How can a small protein cover a surface where oily side chains lie next to histidines and charged groups? Burying the oily parts is favorable, but any polar group buried with them loses its water and needs a new partner. This is the problem posed by our target, a DinB family protein from Chitinophaga, at a site built from helices and loops. All structures and outcomes here come from a model that predicts structure, and no binding has been measured.

The target sequence: MKNELLAELDKNSEELFRLLSSFSHEAFNAVPFPGSWTPGQVAKHLSMSETGVAEVLFGNTRPTERPANEQVPAIRATFLDFDIKFKSPDVIDPRMQEYFQEKLIASFRDSREKLRKAIGELDLTETVADFEFPGFGFLTRQEMINFAIVHSIRHTRQLKNIAEKVLS

The starting design, a 65-residue minibinder: PLAFFFRLNGWTKPQVYLYLFMLRFFFLNAPPEDEERRRRLRRLYDEVVRLAEERGYFDDDDFAR

Co-folded model of the target and the binder:
Amino acid sequence: MKNELLAELDKNSEELFRLLSSFSHEAFNAVPFPGSWTPGQVAKHLSMSETGVAEVLFGNTRPTERPANEQVPAIRATFLDFDIKFKSPDVIDPRMQEYFQEKLIASFRDSREKLRKAIGELDLTETVADFEFPGFGFLTRQEMINFAIVHSIRHTRQLKNIAEKVLS
Amino acid sequence: PLAFFFRLNGWTKPQVYLYLFMLRFFFLNAPPEDEERRRRLRRLYDEVVRLAEERGYFDDDDFAR
């Protein structure tokens, strides 16, 4: 279980950070087509989301009174369905502003390392007590980790599509 | 107990961000025929945004120019 989660996270990390570093500073902050986030906005979104997950994982927990992986299939199906498109204009979208590419990537790597530490060190069967996940309720650590991983996989695919359009 | 999580007690900026992201995700993906669910999620989203704005969660971004 832990080894499979770490392997999936590490495989995604290799591709994700390669993609993020492959953009020029200008392309990192350029809108590739109308309605799209820039690579910087995607990176900021992921970094903030994963920092939030890592903080919650190290917070208070309680014993789980259901199968600890109960919601994993639903979480994975939701975020790995690449035919679902998301419209994202709201106040929590990364701002329409330029990001310092190296600084943002370094901060994101730090967040990713906290997530790796949580997977390796914590009891993944316990229920996170301090954060109710909208749509899913109170999740176990392994369920929240699965969310973080598949959410990142989805946005890594988004970054691949942006890179293909920008590199031409 | 659920209502108290809406008041942002002790949450960091990343935790507020994660919560709002998930609210918006489920609001946008609620079944079209379930108007009550959409309205409930929208009201909750708006209330959390208001509280977060009052508390300065949307101020300054250290990674922007």

Each variant is made from the best design so far, the parent, and compared with it. Residues belong to the binder unless marked as the target's.

We begin with Tyr17→His and Phe63→Lys. Tyr17, on helix 2, hydrogen-bonds to target His45 and touches target Met48 and Ile92, while Phe63, in the tail, lies against target Lys103, Leu104 and Ser107. The variant scores level with the parent, which stays. His17 keeps the hydrogen bond but loses target Ile92, and Lys63 finds no lasting partner. Histidine can apparently take over tyrosine's polar role.

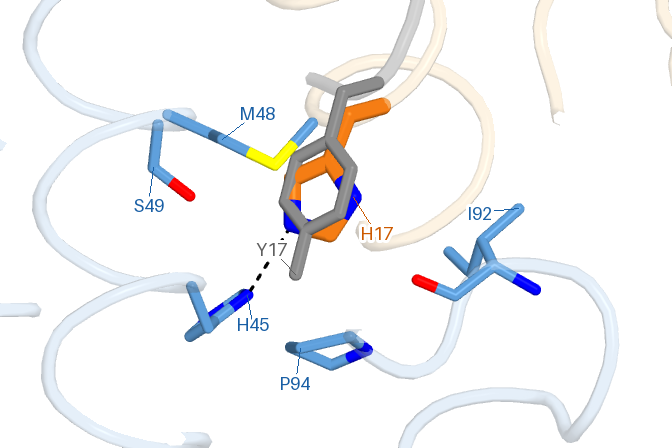
Tyr17→His near target His45, Met48 and Ile92, with the old side chain gray, the new one orange and target residues blue. The close-ups each come from a single predicted structure, whose polar contacts are dashed; the text counts only contacts that most of the models share.

Leu28→Val shortens a loop residue that grazes target Lys87, and Phe63→Leu removes the ring from target Lys103, Leu104 and Ser107. Predicted affinity hardly moves, and neither mutation is kept. Val28 skims target Lys85, while Leu63 retains target Lys103 and a backbone hydrogen bond to target Phe100. The ring's wider contact seems worth little here.

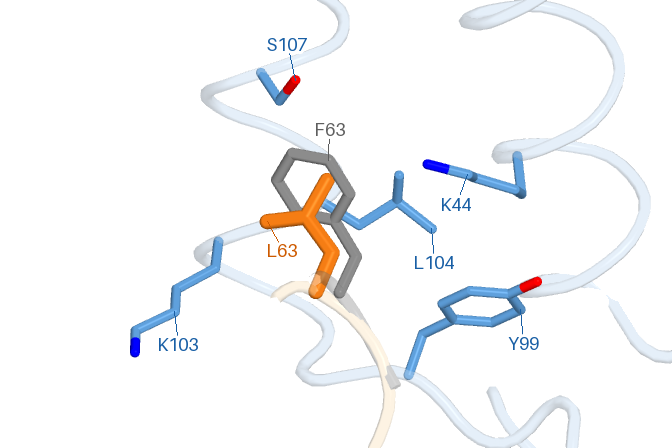
Phe63→Leu beside target Lys103, Leu104 and Ser107.

Consider Gln15→Met with Asp61→Gly. Gln15, on helix 2, touches target Val56, and Asp61 in the tail forms a salt bridge with target Lys44. The pair is predicted to boost binding and becomes the parent. Met15 reaches target Glu55, Val56 and Phe131, whereas Gly61 gives up the salt bridge. A flexible nonpolar chain plausibly suits this largely oily patch better than an amide, though the two mutations cannot be separated.

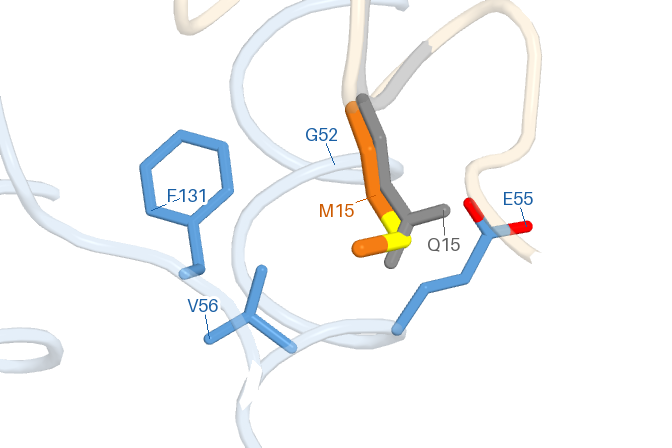
Gln15→Met among target Glu55, Val56 and Phe131.

Phe5→Leu alters a helix 1 contact with target Glu132, and Leu20→Phe a helix 2 contact with target Ile92. By the score this is a tie, so the parent stands. The binder shifts, Leu5 disengages and Phe20 meets target Val91. Arg7 gains a hydrogen bond to the target backbone as Arg24 loses its salt bridge to target Asp90, so gains and losses may cancel.

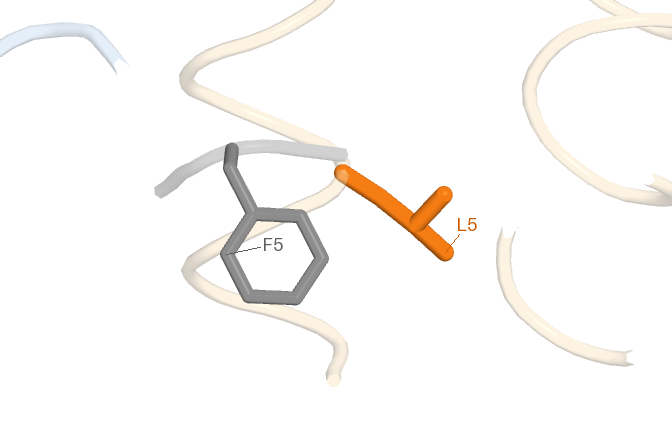
Phe5→Leu, with the old binder laid onto the new pose and no target residue near enough to draw.

Now Phe5→Leu is paired with Trp11→Phe. Phe5 touches target Glu132, while Trp11, in the loop before helix 2, rests on target Phe131 and hydrogen-bonds to the backbone of target Asp130. The variant scores below the parent and is dropped. Phe11 holds neither contact, and Leu5 only brushes its partner. Since Phe5→Leu was tolerated before, suspicion falls on position 11: phenylalanine lacks both the breadth of the indole ring and its NH donor.

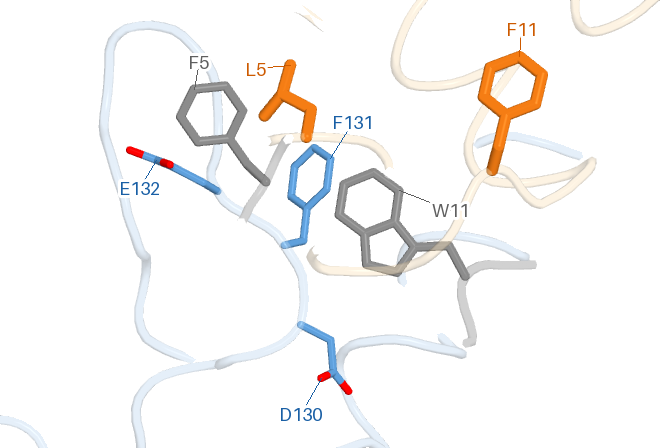
Phe5→Leu and Trp11→Phe with target Asp130, Phe131 and Glu132.

Phe5→Tyr adds a hydroxyl to the ring beside target Glu132, and Leu28→Phe enlarges a residue lying against target Lys87. Predicted binding is essentially unchanged, and the parent remains. Tyr5 has no stable contact, and Phe28 meets the same lysine. Neither position appears very selective.

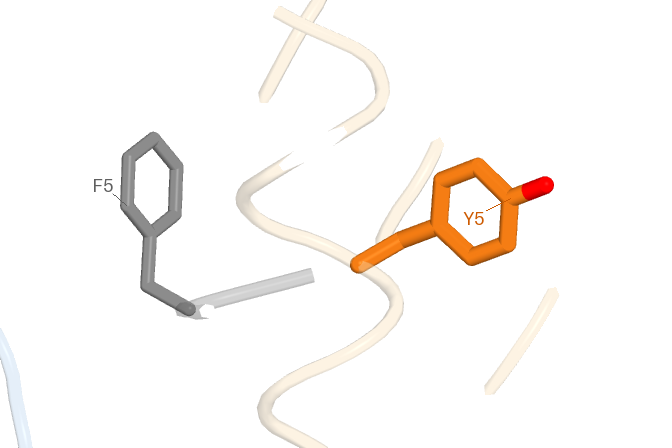
Phe5→Tyr, with the old binder overlaid on the new pose and no target residue within drawing range.

Met22→Ile and Phe26→Leu both lie on helix 2. Met22 touches target Phe79, Phe133, Pro134 and Phe147, and Phe26 covers the target loop from Pro134 to Phe136. Predicted affinity increases, and both are carried forward. Ile22 exchanges target Phe79 for target Phe131, while Leu26 keeps only target Pro134. Compact aliphatic groups may fit this aromatic surface more easily, but the contacts do not clearly explain the gain or assign it to either mutation.

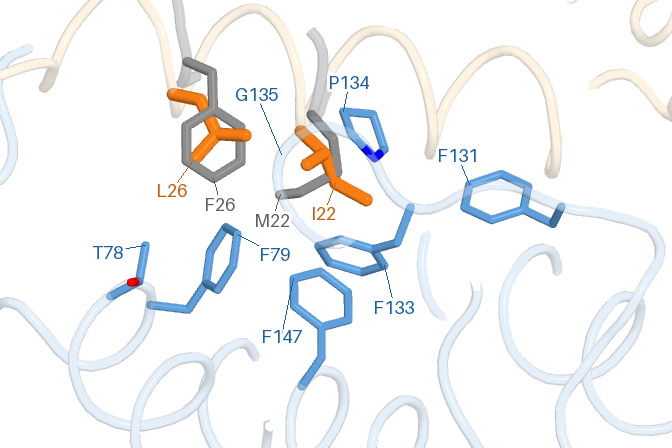
Met22→Ile and Phe26→Leu among target Phe79, Phe131, Phe133, Pro134 and Phe147.

Take Met15→Tyr with Tyr45→Pro. Met15 lies against target Glu55 and Val56, and Tyr45, on helix 3, hydrogen-bonds to target Asp90 and touches target Ile92. The variant is far inferior by the score and is discarded. Pro45 loses both contacts, and Tyr15 bonds to the backbone of target Asp130 as Trp11 lets go of it. Competition with Trp11 could be responsible, as could proline, which has no backbone NH to sustain a helix.

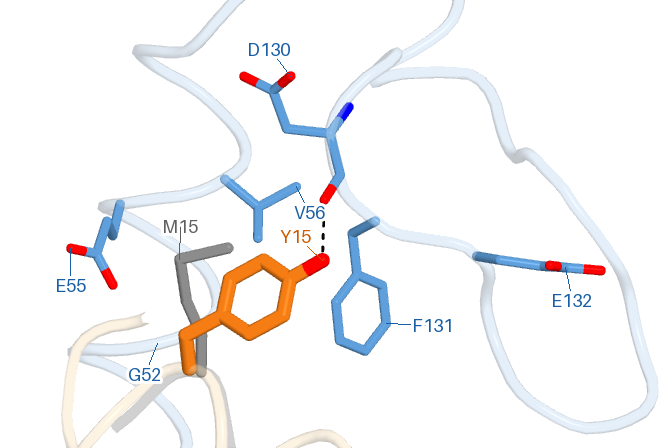
Met15→Tyr near target Glu55, Val56, Asp130 and Phe131.

In the tail, Phe63→Leu changes a ring that now sits on target Met48 and Ile92, and Arg65→Gln a residue touching target Val91. The variant scores about the same and is not adopted. Leu63 makes only glancing contact with target Val91 and Ile92, and Gln65 makes none that lasts, suggesting some latitude in the tail.

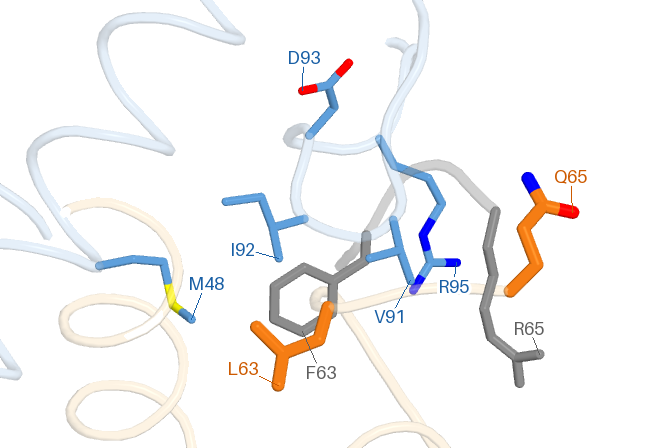
Phe63→Leu and Arg65→Gln near target Met48, Val91 and Ile92.

Tyr17→Phe comes with Leu28→His. Tyr17 hydrogen-bonds to target His45 and touches target Met48 and Ile92, while Leu28 meets target Lys87. Together they are predicted to diminish binding, so the parent stays. Phe17 retains only target Ile92, and His28 moves to target Phe86. The tolerated His17 kept the hydrogen bond, which hints that this bond matters, although His28 may share the blame.

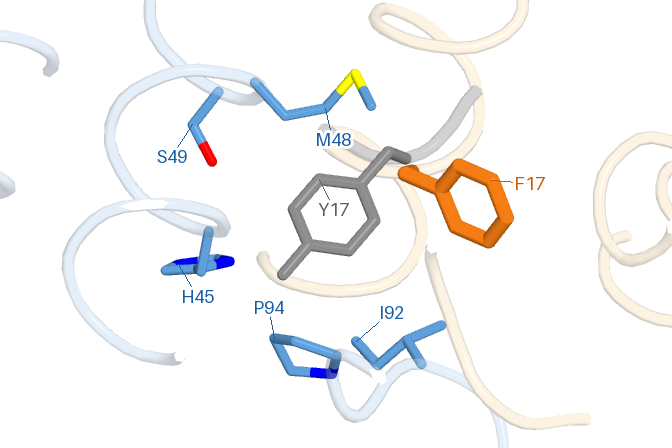
Tyr17→Phe beside target His45, Met48 and Ile92.

Phe21→Tyr and Leu23→Tyr place two phenols on helix 2, where Phe21 contacts target His45 and His151 and Leu23 contacts target Pro134. This variant scores above the parent and replaces it. Tyr21 keeps both histidines, adds target Val91 and hydrogen-bonds to target His155. Tyr23 stays on the proline, and Leu26 now reaches target Phe79 and Phe136. Either mutation could help, since a hydroxyl can satisfy a histidine nitrogen and aromatic faces stack well against proline.

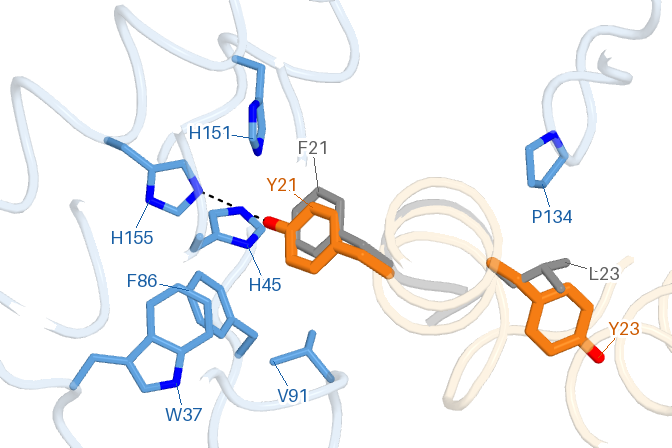
Phe21→Tyr and Leu23→Tyr with target His45, Pro134, His151 and His155.

Phe58→Glu and Asp59→Ser alter the tail near target Arg95, which hydrogen-bonds to the backbone of Phe58 and brushes Asp59. Predicted affinity holds steady, and the parent is retained. Both new residues disengage, while Asp62 gains a hydrogen bond to target Tyr99. The tail may simply trade one modest contact for another.

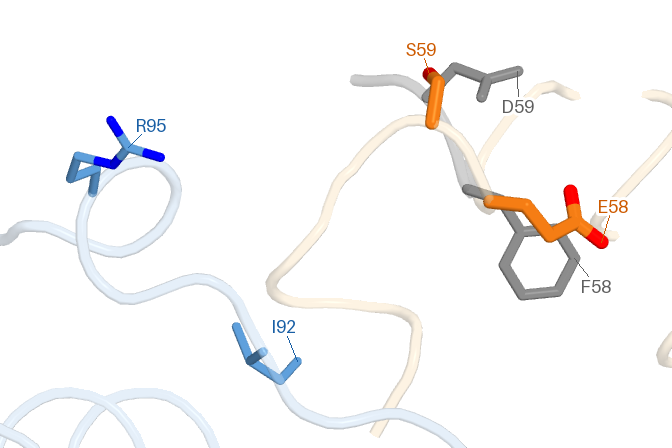
Phe58→Glu and Asp59→Ser near target Ile92 and Arg95.

Tyr21→Ser replaces the ring among target His45, His151 and His155, and Asp60→Leu changes a tail residue with no regular partner. Predicted affinity decreases sharply, and the variant is rejected. The binder shifts, Ser21 scarcely reaches target His45 and Ser49, and Leu60 remains unengaged. Position 21 is the likelier cause: serine has a hydroxyl, but lacks the ring that fills the space and carries that group to target His155.

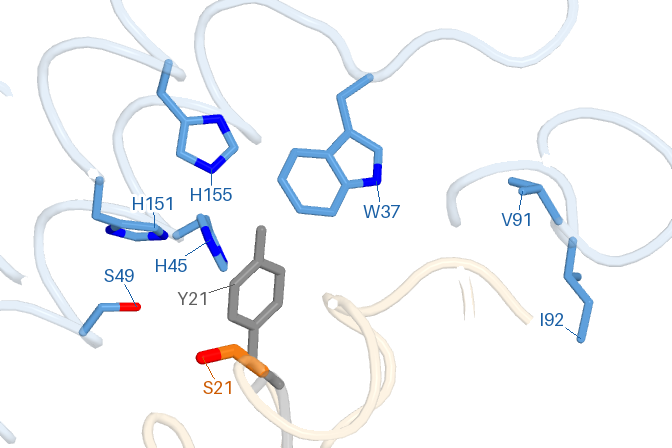
Tyr21→Ser among target His45, Ser49, His151 and His155.

Pro14→Ser changes an early residue of helix 2 that touches target Thr51 and Glu55, and Asp59→Ser one that skims target Arg95. The score barely distinguishes this variant from the parent, which stays. Ser14 keeps only the threonine, and Ser59 still skims the arginine. A small polar residue seems an adequate substitute for this proline.

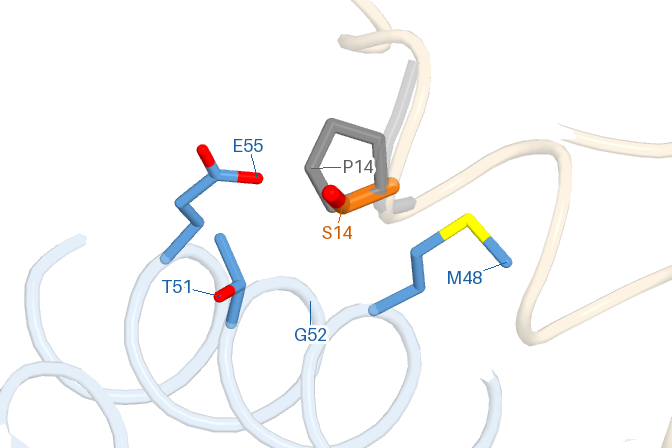
Pro14→Ser beside target Thr51 and Glu55.

Next, Trp11→Phe joins Phe58→Glu. Trp11 engages target Asp130 and Phe131, and the Phe58 backbone bonds to target Arg95. The variant scores far below the parent and is set aside. Neither new residue holds the target, the binder moves, and Tyr17 loses its bond to target His45. Both Phe11 variants fall behind, each with a companion mutation tolerated elsewhere, so Trp11 probably anchors the interface.

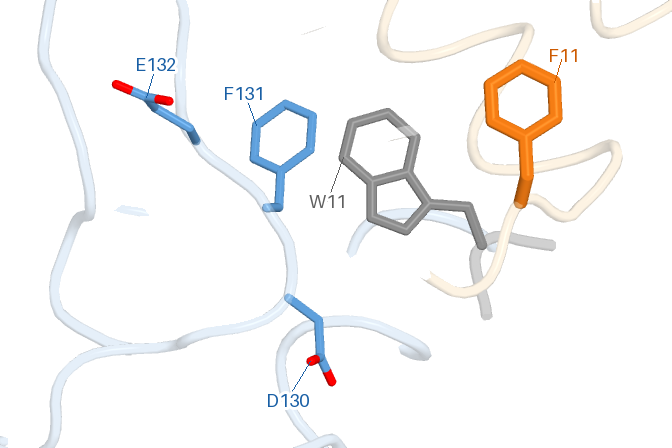
Trp11→Phe beside target Asp130, Phe131 and Glu132.

Tyr23→Leu restores the original residue against target Pro134, alongside Asp60→Leu at an unengaged tail position. The result is inferior by the score and is not kept. Leu23 still meets the proline and Leu60 stays free, but the binder shifts and Arg7 loses its bond to the backbone of target Ala129. The tyrosine ring may help seat the helix, though an effect of Leu60 cannot be excluded.

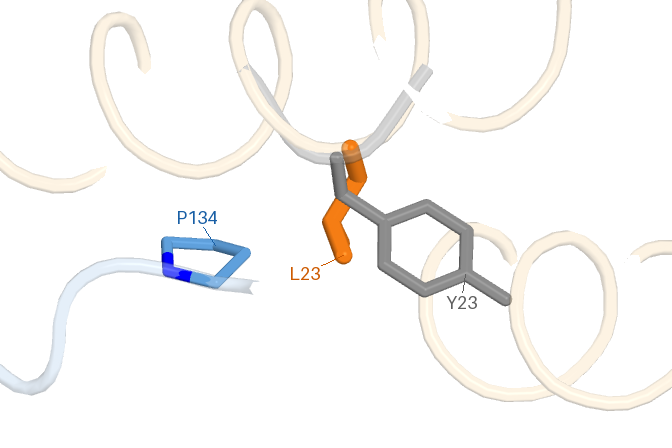
Tyr23→Leu against target Pro134.

Pro14→Ser, next to target Thr51 and Glu55, is now combined with Phe63→Lys, where the ring lies on target Met48 and Ile92. Predicted affinity decreases, leaving the parent in place. Ser14 keeps the threonine, and Lys63 merely grazes target Val91. As Ser14 was tolerated, the likely cost is replacing an oily group with a charge. Lys63 was acceptable in the starting design, but there Phe63 lay on a different patch.

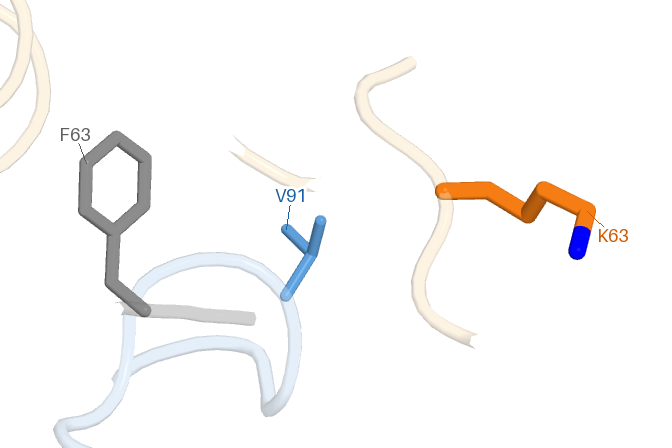
Phe63→Lys near target Val91, with the old binder laid onto the new pose.

Leu20→Met and Phe63→Leu change two neighbors of target Ile92, the second of which also touches target Met48. The variant scores on a par with the parent and does not displace it. Both new side chains lightly contact target Val91, and Gly61 gains a backbone hydrogen bond to target Asp93, which may offset the looser packing.

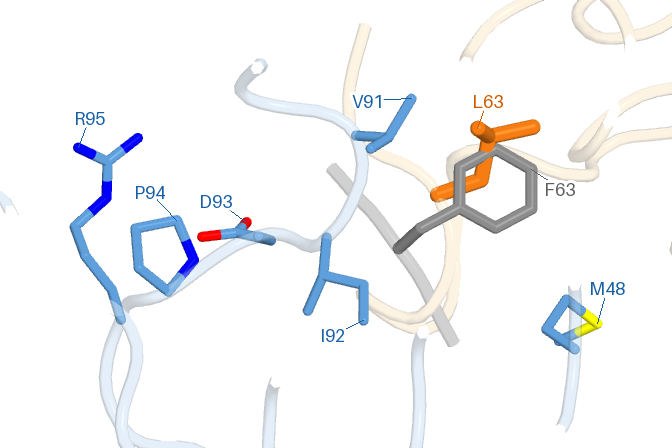
Phe63→Leu near target Met48, Val91 and Ile92.

Tyr23→Leu is also tried with Arg24→Met. Tyr23 rests on target Pro134, while Arg24 hydrogen-bonds to the backbone of target Asp90 and lies along target Val91 and Ile92. The pair is predicted to diminish binding and is dropped. Leu23 keeps its proline, and Met24, whose side chain cannot donate a hydrogen bond, touches target Pro89. Both reversions to Leu23 score lower, so the separate cost of losing arginine is uncertain.

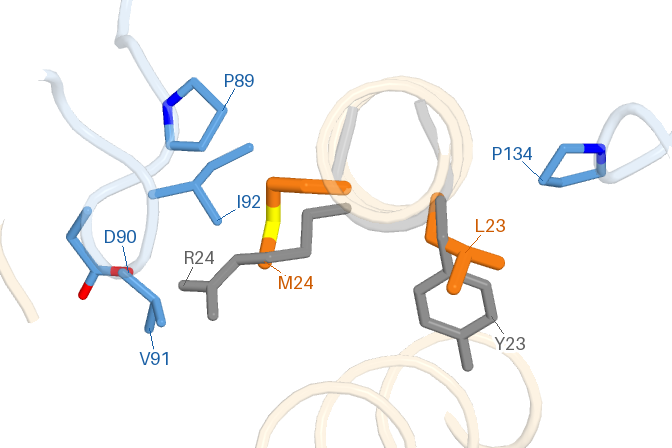
Tyr23→Leu and Arg24→Met with target Pro89, Asp90, Val91 and Pro134.

The best design overall carries Gln15→Met, Phe21→Tyr, Met22→Ile, Leu23→Tyr, Phe26→Leu and Asp61→Gly. It scores far above the start, and its interface is predicted with confidence.

Its sequence: PLAFFFRLNGWTKPMVYLYLYIYRFLFLNAPPEDEERRRRLRRLYDEVVRLAEERGYFDDGDFAR

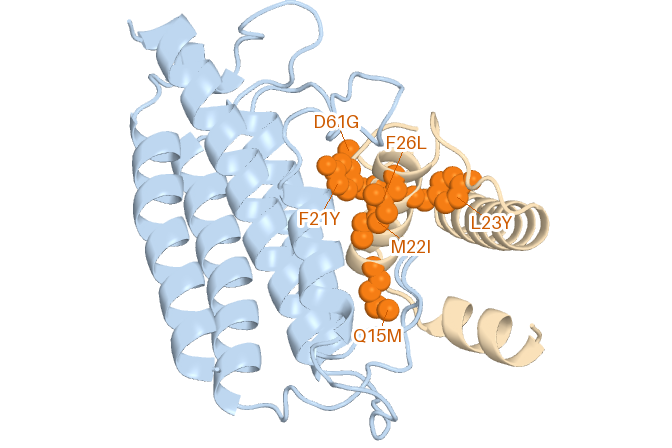
The final complex, with the target pale blue, the binder pale orange and side chains that differ from the start as orange spheres.

What does this target want from a binder? The predictions favor an interface carried by helix 2, with nonpolar side chains over the oily surface. Met15 covers target Val56, Leu18 and Ile22 share target Phe147, and Phe25 and Leu26 share target Phe79. Compact aliphatic residues serve well at 22 and 26, whereas tyrosine appears preferable to leucine at 23, against target Pro134.

Where the target offers polar groups, the predictions favor rings that also form hydrogen bonds: Trp11 for the backbone of target Asp130, tyrosine or histidine at 17 for target His45, and Tyr21 for target His155. Positions 5, 14, 20, 58 and 59 look more forgiving, and 63 seems best left hydrophobic once it lies near target Met48 and Ile92. Because the mutations come in pairs, these assignments remain inferences. With that caution, the predictions argue against phenylalanine at 11 or 17, a small residue at 21, and the combination of a bulky ring at 15 with proline in helix 3.